User: What surface does this nanobody cover on its target, large ribosomal subunit protein mL49 from Tuber?

Target sequence: MLPTTNCYIVQRKIEPLPYFVHRTENNNFPVYQEYKAGGNKLQTRIRRVEGNLQFLRDQIESALRMEKGQVKISSLAGHVIVKGRRRDEIVRFLSDLGF

Starting binder: QVQLQESGGGLVQAGGSLRLSCVASGRTISSAMVVWFRQAPGKERKFVAAIYRSNSRAAESVKGRFTISRDNAKNTVHLQMNSLKPEDTAVYYCHSYYFKTPDQYWGKGTQVTVSS

Predicted complex (target, then binder):
Amino acid sequence: MLPTTNCYIVQRKIEPLPYFVHRTENNNFPVYQEYKAGGNKLQTRIRRVEGNLQFLRDQIESALRMEKGQVKISSLAGHVIVKGRRRDEIVRFLSDLGF
Amino acid sequence: QVQLQESGGGLVQAGGSLRLSCVASGRTISSAMVVWFRQAPGKERKFVAAIYRSNSRAAESVKGRFTISRDNAKNTVHLQMNSLKPEDTAVYYCHSYYFKTPDQYWGKGTQVTVSS
């Protein structure tokens, strides 16, 4: 059984995040479910990321218990791309960080 | 040299309000992500709120009560703290982070004490 959120927060050092995720003009999280290769390959895209995209990728890999290579970066576009149908999990993750 | 100076702390009764200011010198704050942290006695430093460009984020424990804002003309960031609780008692630190260099700077802190 996973520990409570309070247990996780108490046990982790909270540091400045070296990135920022900008909400849309409608105050929505910029997280979108996408389909590739004719709908057989699902992915979730986080847009409007500024700063250290690798840090965010690593956080998501850890939080969602994903293997290396399942979270990718598009540095020019400022995007982080997560394999699978992960929108709700990622929105919750960003919301829990206070974005 | 770049310096951050916090002000506006003090003693206030629970339910009251305070407005903290963080004035930057030596570098414009308009291009920085500015973060407020707080540290209660014997505890680790904790995130409170951040502002970058037109967006902000805040810790769940302060959402709805604290509002962060920036006045670029005065090179200043504010933290408006409403509905204060004794658990908000801490030293509040201003922190600035510049993504492109990267550089970061810390203020010396301002004490906020909330009495029950």
């Amino acid at each position: 059984m996973l520990p409570t959120t309070n247990c996780y927060i108490v046990q982790r050092k909270i540091e400045p995040l070296p990135y920022f995720v900008h909400r849309t003009e409608n105050n929505n999280f910029p997280v979108y479910q996408e389909y590739k290769a004719g709908g057989n390959k699902l992915q979730t895209r986080i847009r409007r990321v500024e700063g250290n995209l690798q840090f965010l990728r690593d956080q998501i890999e850890s939080a969602l218990r994903m293997e290396k290579g399942q979270v990718k970066i598009s540095s020019l576009a400022g995007h982080v791309i997560v394999k699978g149908r992960r929108r709700d999990e990622i929105v919750r993750f960003l919301s829990d960080l206070g974005f | 040299q770049v310096q951050l100076q916090e002000s506006g702390g003090g003693l206030v009764q629970a339910g009251g309000s305070l407005r903290l200011s963080c004035v930057a010198s030596g570098r414009t704050i308009s291009s920085a992500m500015v973060v407020w942290f707080r540290q209660a006695p014997g505890k680790e430093r904790k995130f409170v709120a951040a502002i970058y460009r037109s967006n902000s984020r805040a810790a769940e424990s302060v959402k709805g009560r604290f509002t962060i804002s920036r006045d670029n003309a005065k090179n200043t960031v504010h933290l408006q703290m409403n509905s204060l609780k004794p658990e908000d008692t801490a030293v509040y630190y201003c922190h600035s982070y510049y993504f492109k260099t990267p550089d970061q700077y810390w203020g010396k802190g301002t004490q906020v004490t909330v009495s029950s």

Advisor: Mostly loops: the target's stretch from Glu15 to Arg23, its Glu50 and Gly51, and its tail from Leu97 to Phe99. The binder meets them chiefly through CDR2 and CDR3, numbered here sequentially along the chain. All structures and binding outcomes are computed, not measured.

User: Do Arg53Leu and Tyr97Ile together hurt binding?

Advisor: Yes, predicted binding falls sharply. The binder's Arg53, in CDR2, lies against the target's His22 and forms a salt bridge with its Glu50, while Tyr97, in CDR3, rests on the target's Pro18. The mutant has no reliable pose. Losing either the charge or the ring could be responsible.

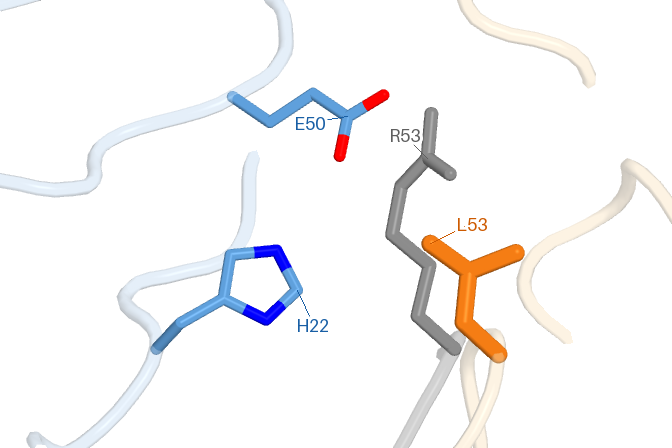
Arg53Leu beside the target's His22 and Glu50, with the old side chain gray, the new one orange and target residues blue. In every panel, a dashed line is a polar contact in that particular model; the description keeps to bonds found in a majority of the models.

User: Tell me whether Tyr52Phe affects binding.

Advisor: It seems to: predicted binding improves greatly. The CDR2 ring still sits against the target's Phe20, His22 and Glu50, giving up its hydrogen bond to Glu50. The binder's Tyr97 and Phe99 also gain contact with the target's Pro16 and Glu50, respectively. Perhaps the hydroxyl costs more to bury than its bond repays. This mutant becomes the parent sequence.

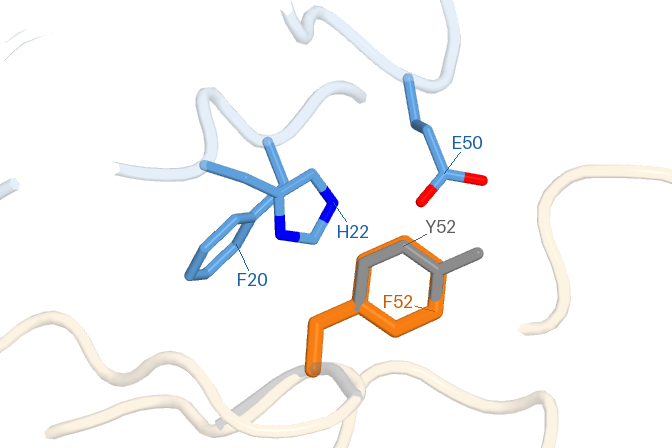
Tyr52Phe among the target's Phe20, His22 and Glu50.

User: Does Arg53Glu favour binding or disfavour it?

Advisor: It disfavours it in the prediction. Glutamate still touches the target's His22, but the salt bridge gives way to a negative charge close to the target's Glu50. Repulsion is the likely cost, so arginine stays.

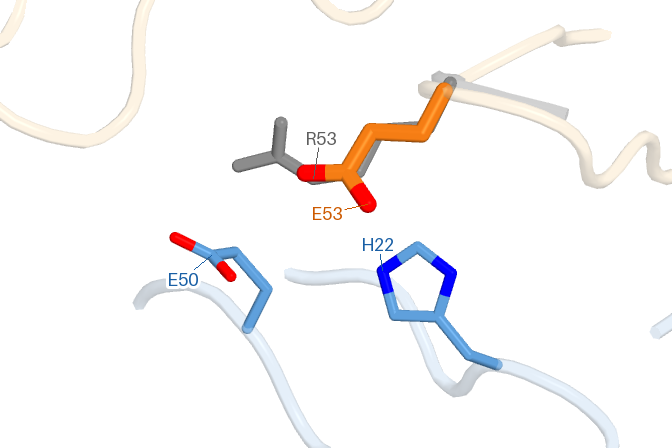
Arg53Glu near the target's His22 and Glu50.

User: What do Arg53Leu and Gln104Phe do to affinity?

Advisor: They greatly reduce predicted affinity, leaving no dependable pose. Gln104, in the binder's CDR3, only grazes the target's Pro16. Leucine cannot pair with the target's Glu50, which makes it a suspect, though neither edit appears alone.

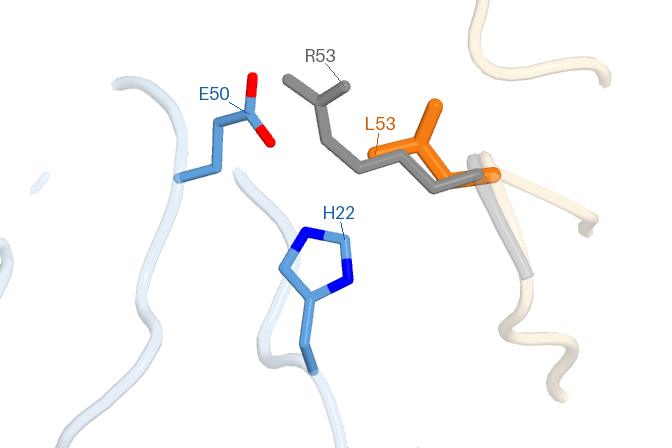
Arg53Leu with the target's His22 and Glu50.

User: Does binding survive Met33Ile and Asn55Gly intact?

Advisor: No, it is predicted to weaken severely, and the binder's placement becomes uncertain. Its Met33, in CDR1, and Asn55, in CDR2, both touch the target's Phe20, and Asn55 hydrogen-bonds to the target's His22. Glycine has no side chain for that bond, and branched isoleucine may fit less well than flexible methionine.

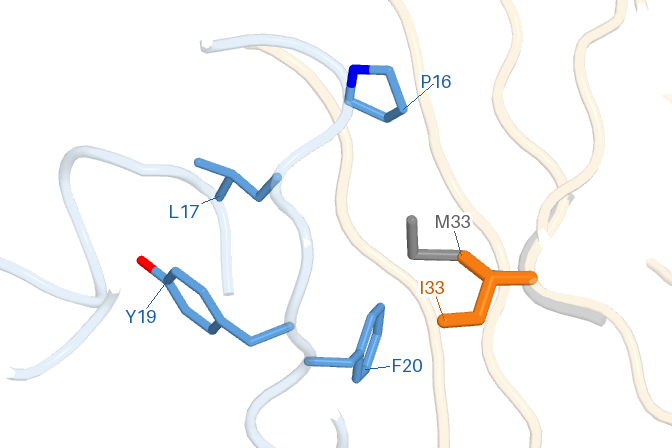
Met33Ile, overlaid on the parent's pose, near the target's Pro16, Leu17, Tyr19 and Phe20.

User: Do Ala58Tyr and His95Gln hurt binding?

Advisor: Yes, badly, according to the model. Binder position 58, in CDR2, keeps its backbone hydrogen bond with the target's Gly98, and position 95, in CDR3, still meets the target's Pro16. The binder's Phe99 loses touch with the target's Glu50, but that hardly explains so large a drop.

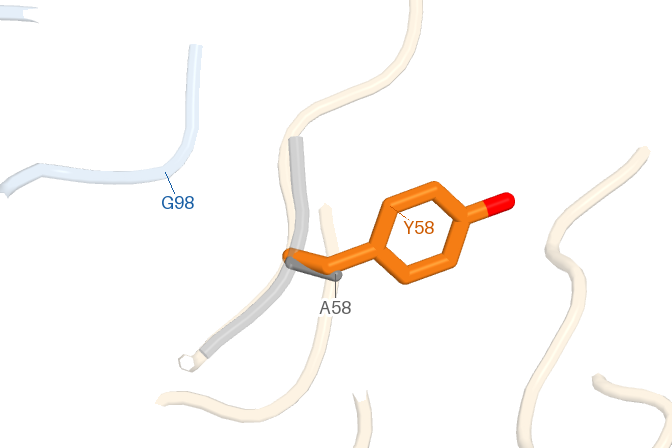
Ala58Tyr beside the target's Gly98.

User: Tell me whether Ala50Thr with His95Phe affects binding.

Advisor: It seems to: computed binding is far weaker, with no trustworthy pose. The binder's Ala50, in CDR2, just brushes the target's Phe20, and His95 lies on the target's Pro16. Both replacements are larger, so crowding is plausible at either site.

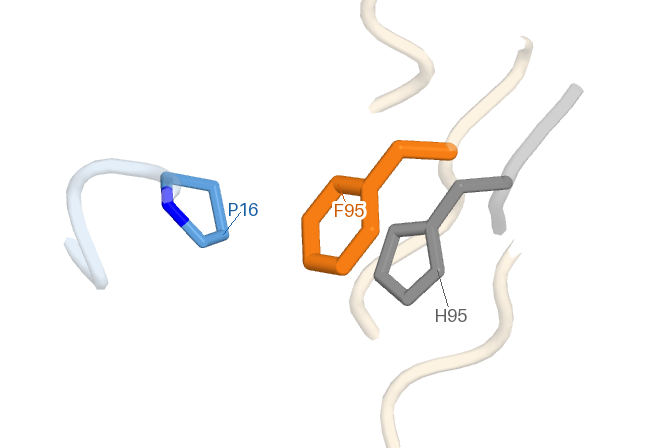
His95Phe beside the target's Pro16.

User: Do Phe52Tyr and Arg57Asn favour binding or disfavour it?

Advisor: They strongly disfavour it, and no firm pose is predicted. The first edit restores the less favourable hydroxyl. The second shortens a CDR2 arginine that spans the target's Leu17, Phe20 and tail, hydrogen-bonding to the Leu97 backbone. Since the starting binder holds a pose with Tyr52, losing that reach probably contributes.

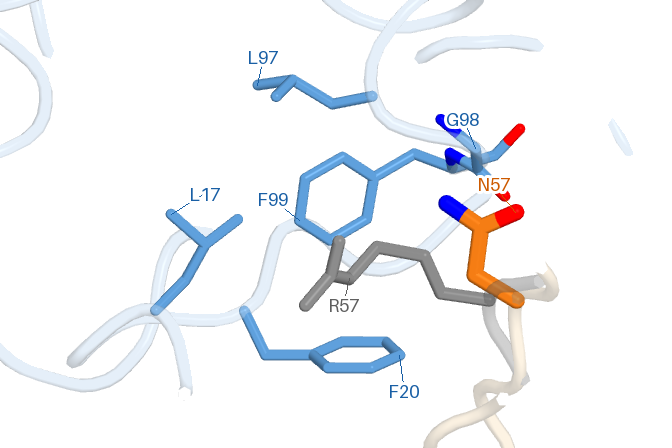
Arg57Asn, overlaid on the parent's pose, with the target's Leu17, Phe20, Leu97, Gly98 and Phe99.

User: What do Arg57Phe and Phe99Arg do to affinity?

Advisor: Modelled affinity plunges, and the binder finds no convincing position. Phenylalanine cannot make Arg57's side-chain hydrogen bond. The binder's own Phe99, in CDR3, covers the target's Pro18, Tyr19, Glu50 and Gly51, where arginine would put a charge on a largely nonpolar patch. Either could matter.

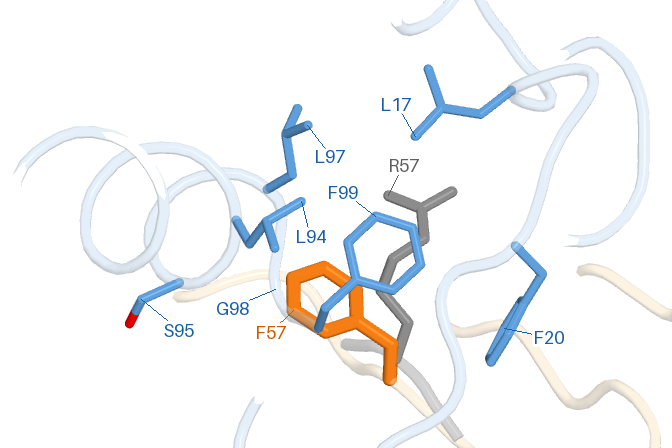
Arg57Phe, overlaid on the parent's pose, near the target's Leu17, Phe20 and Leu97 to Phe99.

User: Does binding survive Tyr97Asp intact?

Advisor: No, the predicted loss is large. The binder's tyrosine lies across the target's Pro16 and Pro18, whereas aspartate makes no lasting contact. Aromatic faces pack well against proline rings, and a short, charged side chain seems a poor substitute.

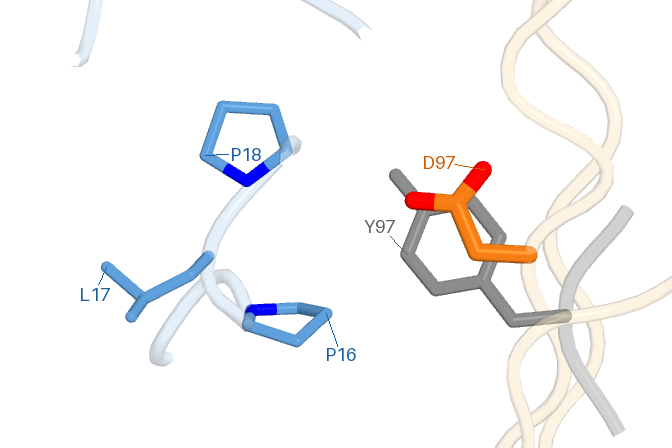
Tyr97Asp by the target's Pro16, Leu17 and Pro18.

User: Does Asn55Ser hurt binding?

Advisor: No, it is predicted to help. Serine keeps both the contact with the target's Phe20 and His22 and the hydrogen bond to His22. The binder's Arg53 now also packs against the target's Glu50, while the binder's Phe99 loses that contact. A smaller polar group may let CDR2 settle better. Ser55 joins the parent sequence.

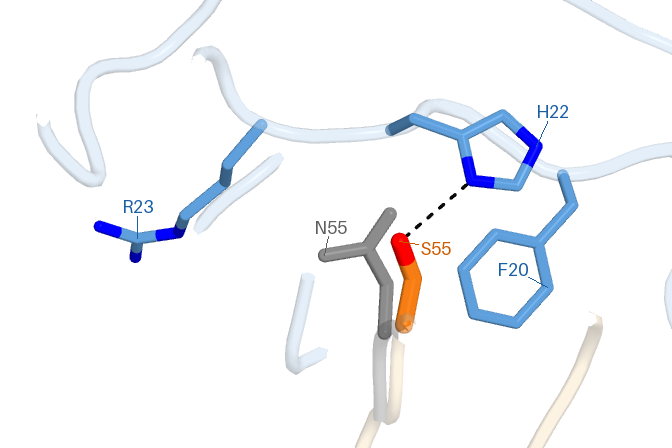
Asn55Ser near the target's Phe20, His22 and Arg23.

User: Tell me whether Ser56Gln with Arg57Ile affects binding.

Advisor: It seems to: predicted binding weakens greatly and the pose shifts. In this parent, the binder's Arg57 also forms a salt bridge with the target's Glu15. Isoleucine retains only the target's Phe20 and Phe99, and the neighbouring backbone bond to the target's Gly98 disappears. Gln56 loses serine's faint touch on Phe20. Arginine's removal looks the likelier cause, though it isn't isolated.

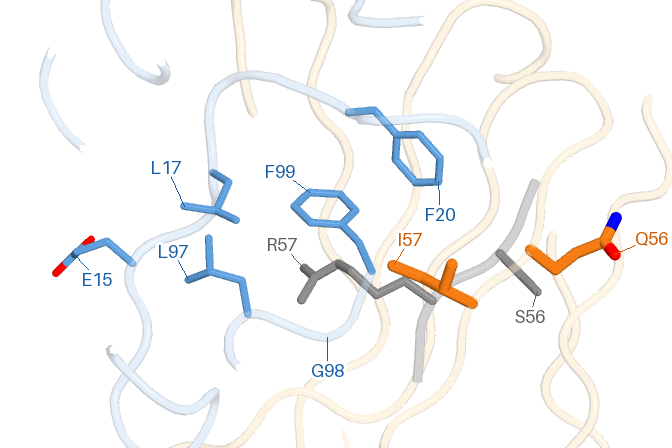
Arg57Ile and Ser56Gln with the target's Glu15, Leu17, Phe20 and Leu97 to Phe99.

User: Do Phe52Ser and Ser55Leu favour binding or disfavour it?

Advisor: They heavily disfavour it in the model. The binder's Ser52 hydrogen-bonds to the target's Glu50 but no longer covers His22, while Leu55 touches His22 without bonding to it. The binder shifts, and its framework residues Phe37 and Phe47 leave the target's Glu15. The new bond evidently cannot offset these losses.

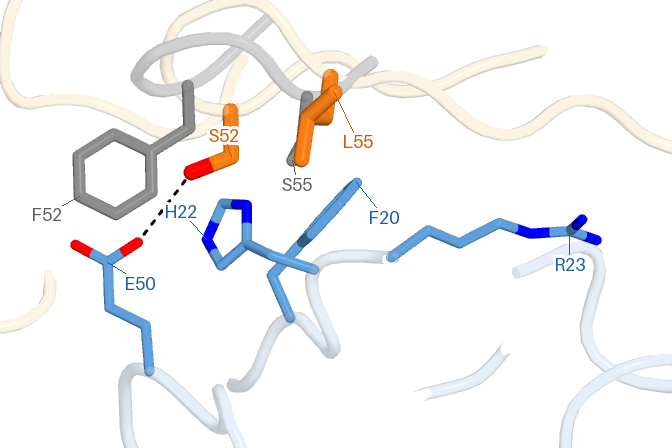
Phe52Ser and Ser55Leu near the target's Phe20, His22, Arg23 and Glu50.

User: What do Ser55Leu and Arg57Asn do to affinity?

Advisor: They cut predicted affinity steeply, with no reliable pose. Leucine cannot hydrogen-bond to the target's His22, and asparagine is probably too short to link the target's Glu15 and tail. Their separate costs are unknown.

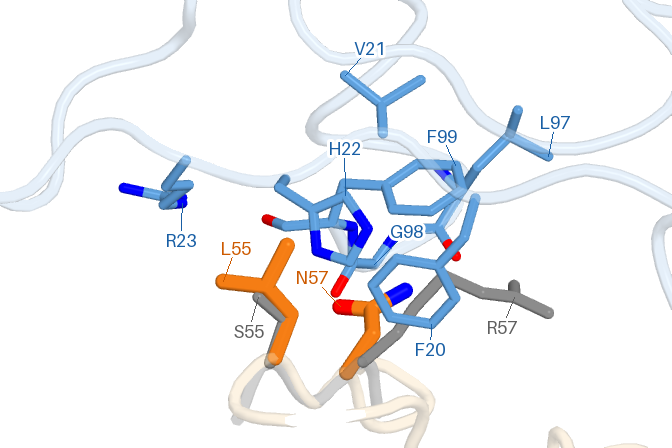
Arg57Asn and Ser55Leu, overlaid on the parent's pose, near the target's Phe20 to Arg23 and Leu97 to Phe99.

User: Does binding survive Ser55Tyr intact?

Advisor: No, computed binding drops sharply and the pose becomes uncertain. Tyrosine keeps a hydroxyl but carries it on a long, bulky ring. The space beside the target's Phe20 and His22 probably suits only a compact side chain.

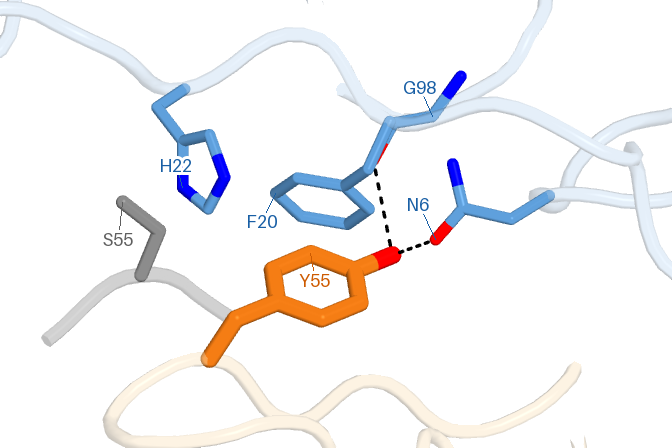
Ser55Tyr with the target's Asn6, Phe20, His22 and Gly98.

User: Do Ser55Ile and Phe99Leu hurt binding?

Advisor: Yes, severely in the prediction, which offers no dependable pose. Isoleucine adds bulk and cannot bond to the target's His22. Leucine removes the binder's flat ring from the target's Pro18, Tyr19, Phe20 and Gly51. The blame cannot be divided between them.

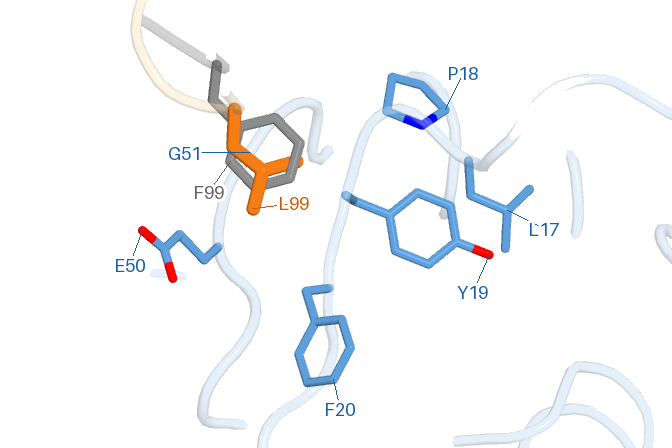
Phe99Leu near the target's Leu17 to Phe20, Glu50 and Gly51.

User: Tell me whether Ala50Glu affects binding.

Advisor: It seems to: modelled binding is much weaker. The binder's new glutamate presses on the target's Phe20, which alanine only skims, and its Arg45 reaches the target's Ile14. But the binder's Arg57 loses both Phe20 and the Glu15 salt bridge, and its Phe47 leaves Glu15. The larger, charged group may displace the arginine.

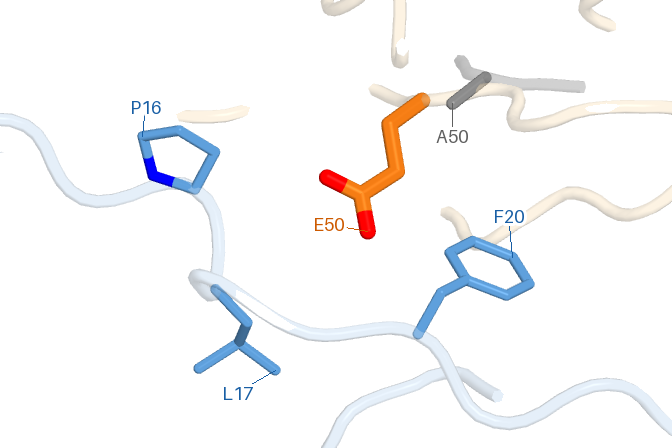
Ala50Glu near the target's Pro16, Leu17 and Phe20.

User: Does Tyr97Trp favour binding or disfavour it?

Advisor: It is predicted to disfavour it strongly. Tryptophan still lies on the target's Pro16 and Pro18, yet the binder's Phe47 contact and Arg57 salt bridge with the target's Glu15 both vanish. The wider ring may nudge the binder out of register, so being aromatic is apparently not enough.

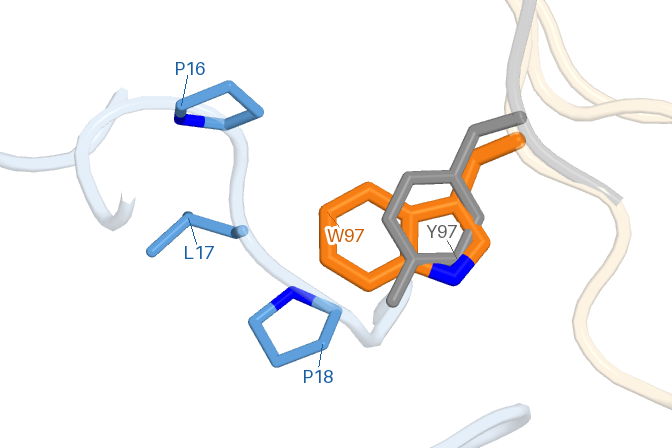
Tyr97Trp by the target's Pro16, Leu17 and Pro18.

User: What do Ala58Tyr and Pro102Asn do to affinity?

Advisor: They raise predicted affinity, and both enter the parent sequence. The binder's Tyr58 keeps the backbone bond with the target's Gly98, and position 102, in CDR3, makes no stable contact before or after. The binder's Phe99 regains the target's Glu50, but the contacts don't show which edit helps. The result hints that His95Gln caused the earlier drop alongside Ala58Tyr, although the parent differs.

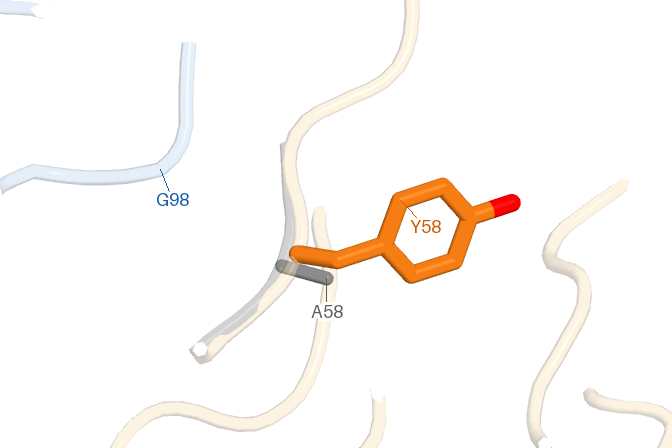
Ala58Tyr next to the target's Gly98.

User: Which design is best overall?

Advisor: This one, carrying Tyr52Phe, Asn55Ser, Ala58Tyr and Pro102Asn. It has a confidently modelled interface and is predicted to bind far better than the starting nanobody.

Final binder: QVQLQESGGGLVQAGGSLRLSCVASGRTISSAMVVWFRQAPGKERKFVAAIFRSSSRYAESVKGRFTISRDNAKNTVHLQMNSLKPEDTAVYYCHSYYFKTNDQYWGKGTQVTVSS

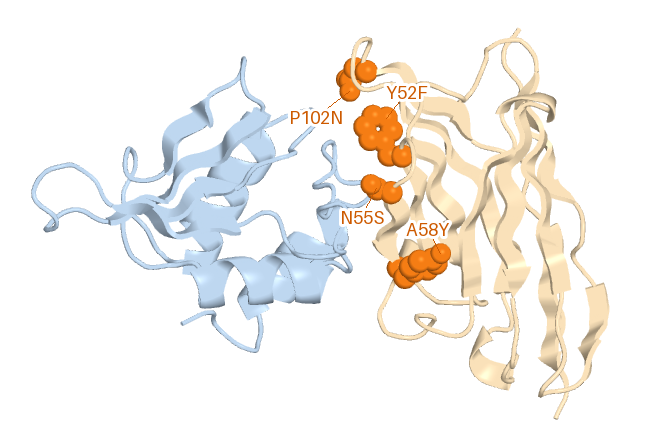
The final complex, with the target pale blue, the binder pale orange and side chains that differ from the start as orange spheres.

User: What does this target want from a binder?

Advisor: Around the target's Phe20, His22 and Glu50, the predictions favour phenylalanine at binder position 52, a positive arginine at 53 and a small hydrogen-bonding serine at 55. Along the target's Pro16 to Tyr19, they favour tyrosine at 97 and probably His95 and the binder's Phe99. Arg57 appears to tie the target's Glu15 to its tail, beside a backbone bond from position 58. The cases for 57, 95 and 99 rest on paired edits.

The predictions argue against acidic residues at binder positions 50, 53 and 97, a tyrosine hydroxyl at 52, bulk at 55 and tryptophan at 97. The gains at 52 and 55 both come from trimming a side chain while keeping its packing.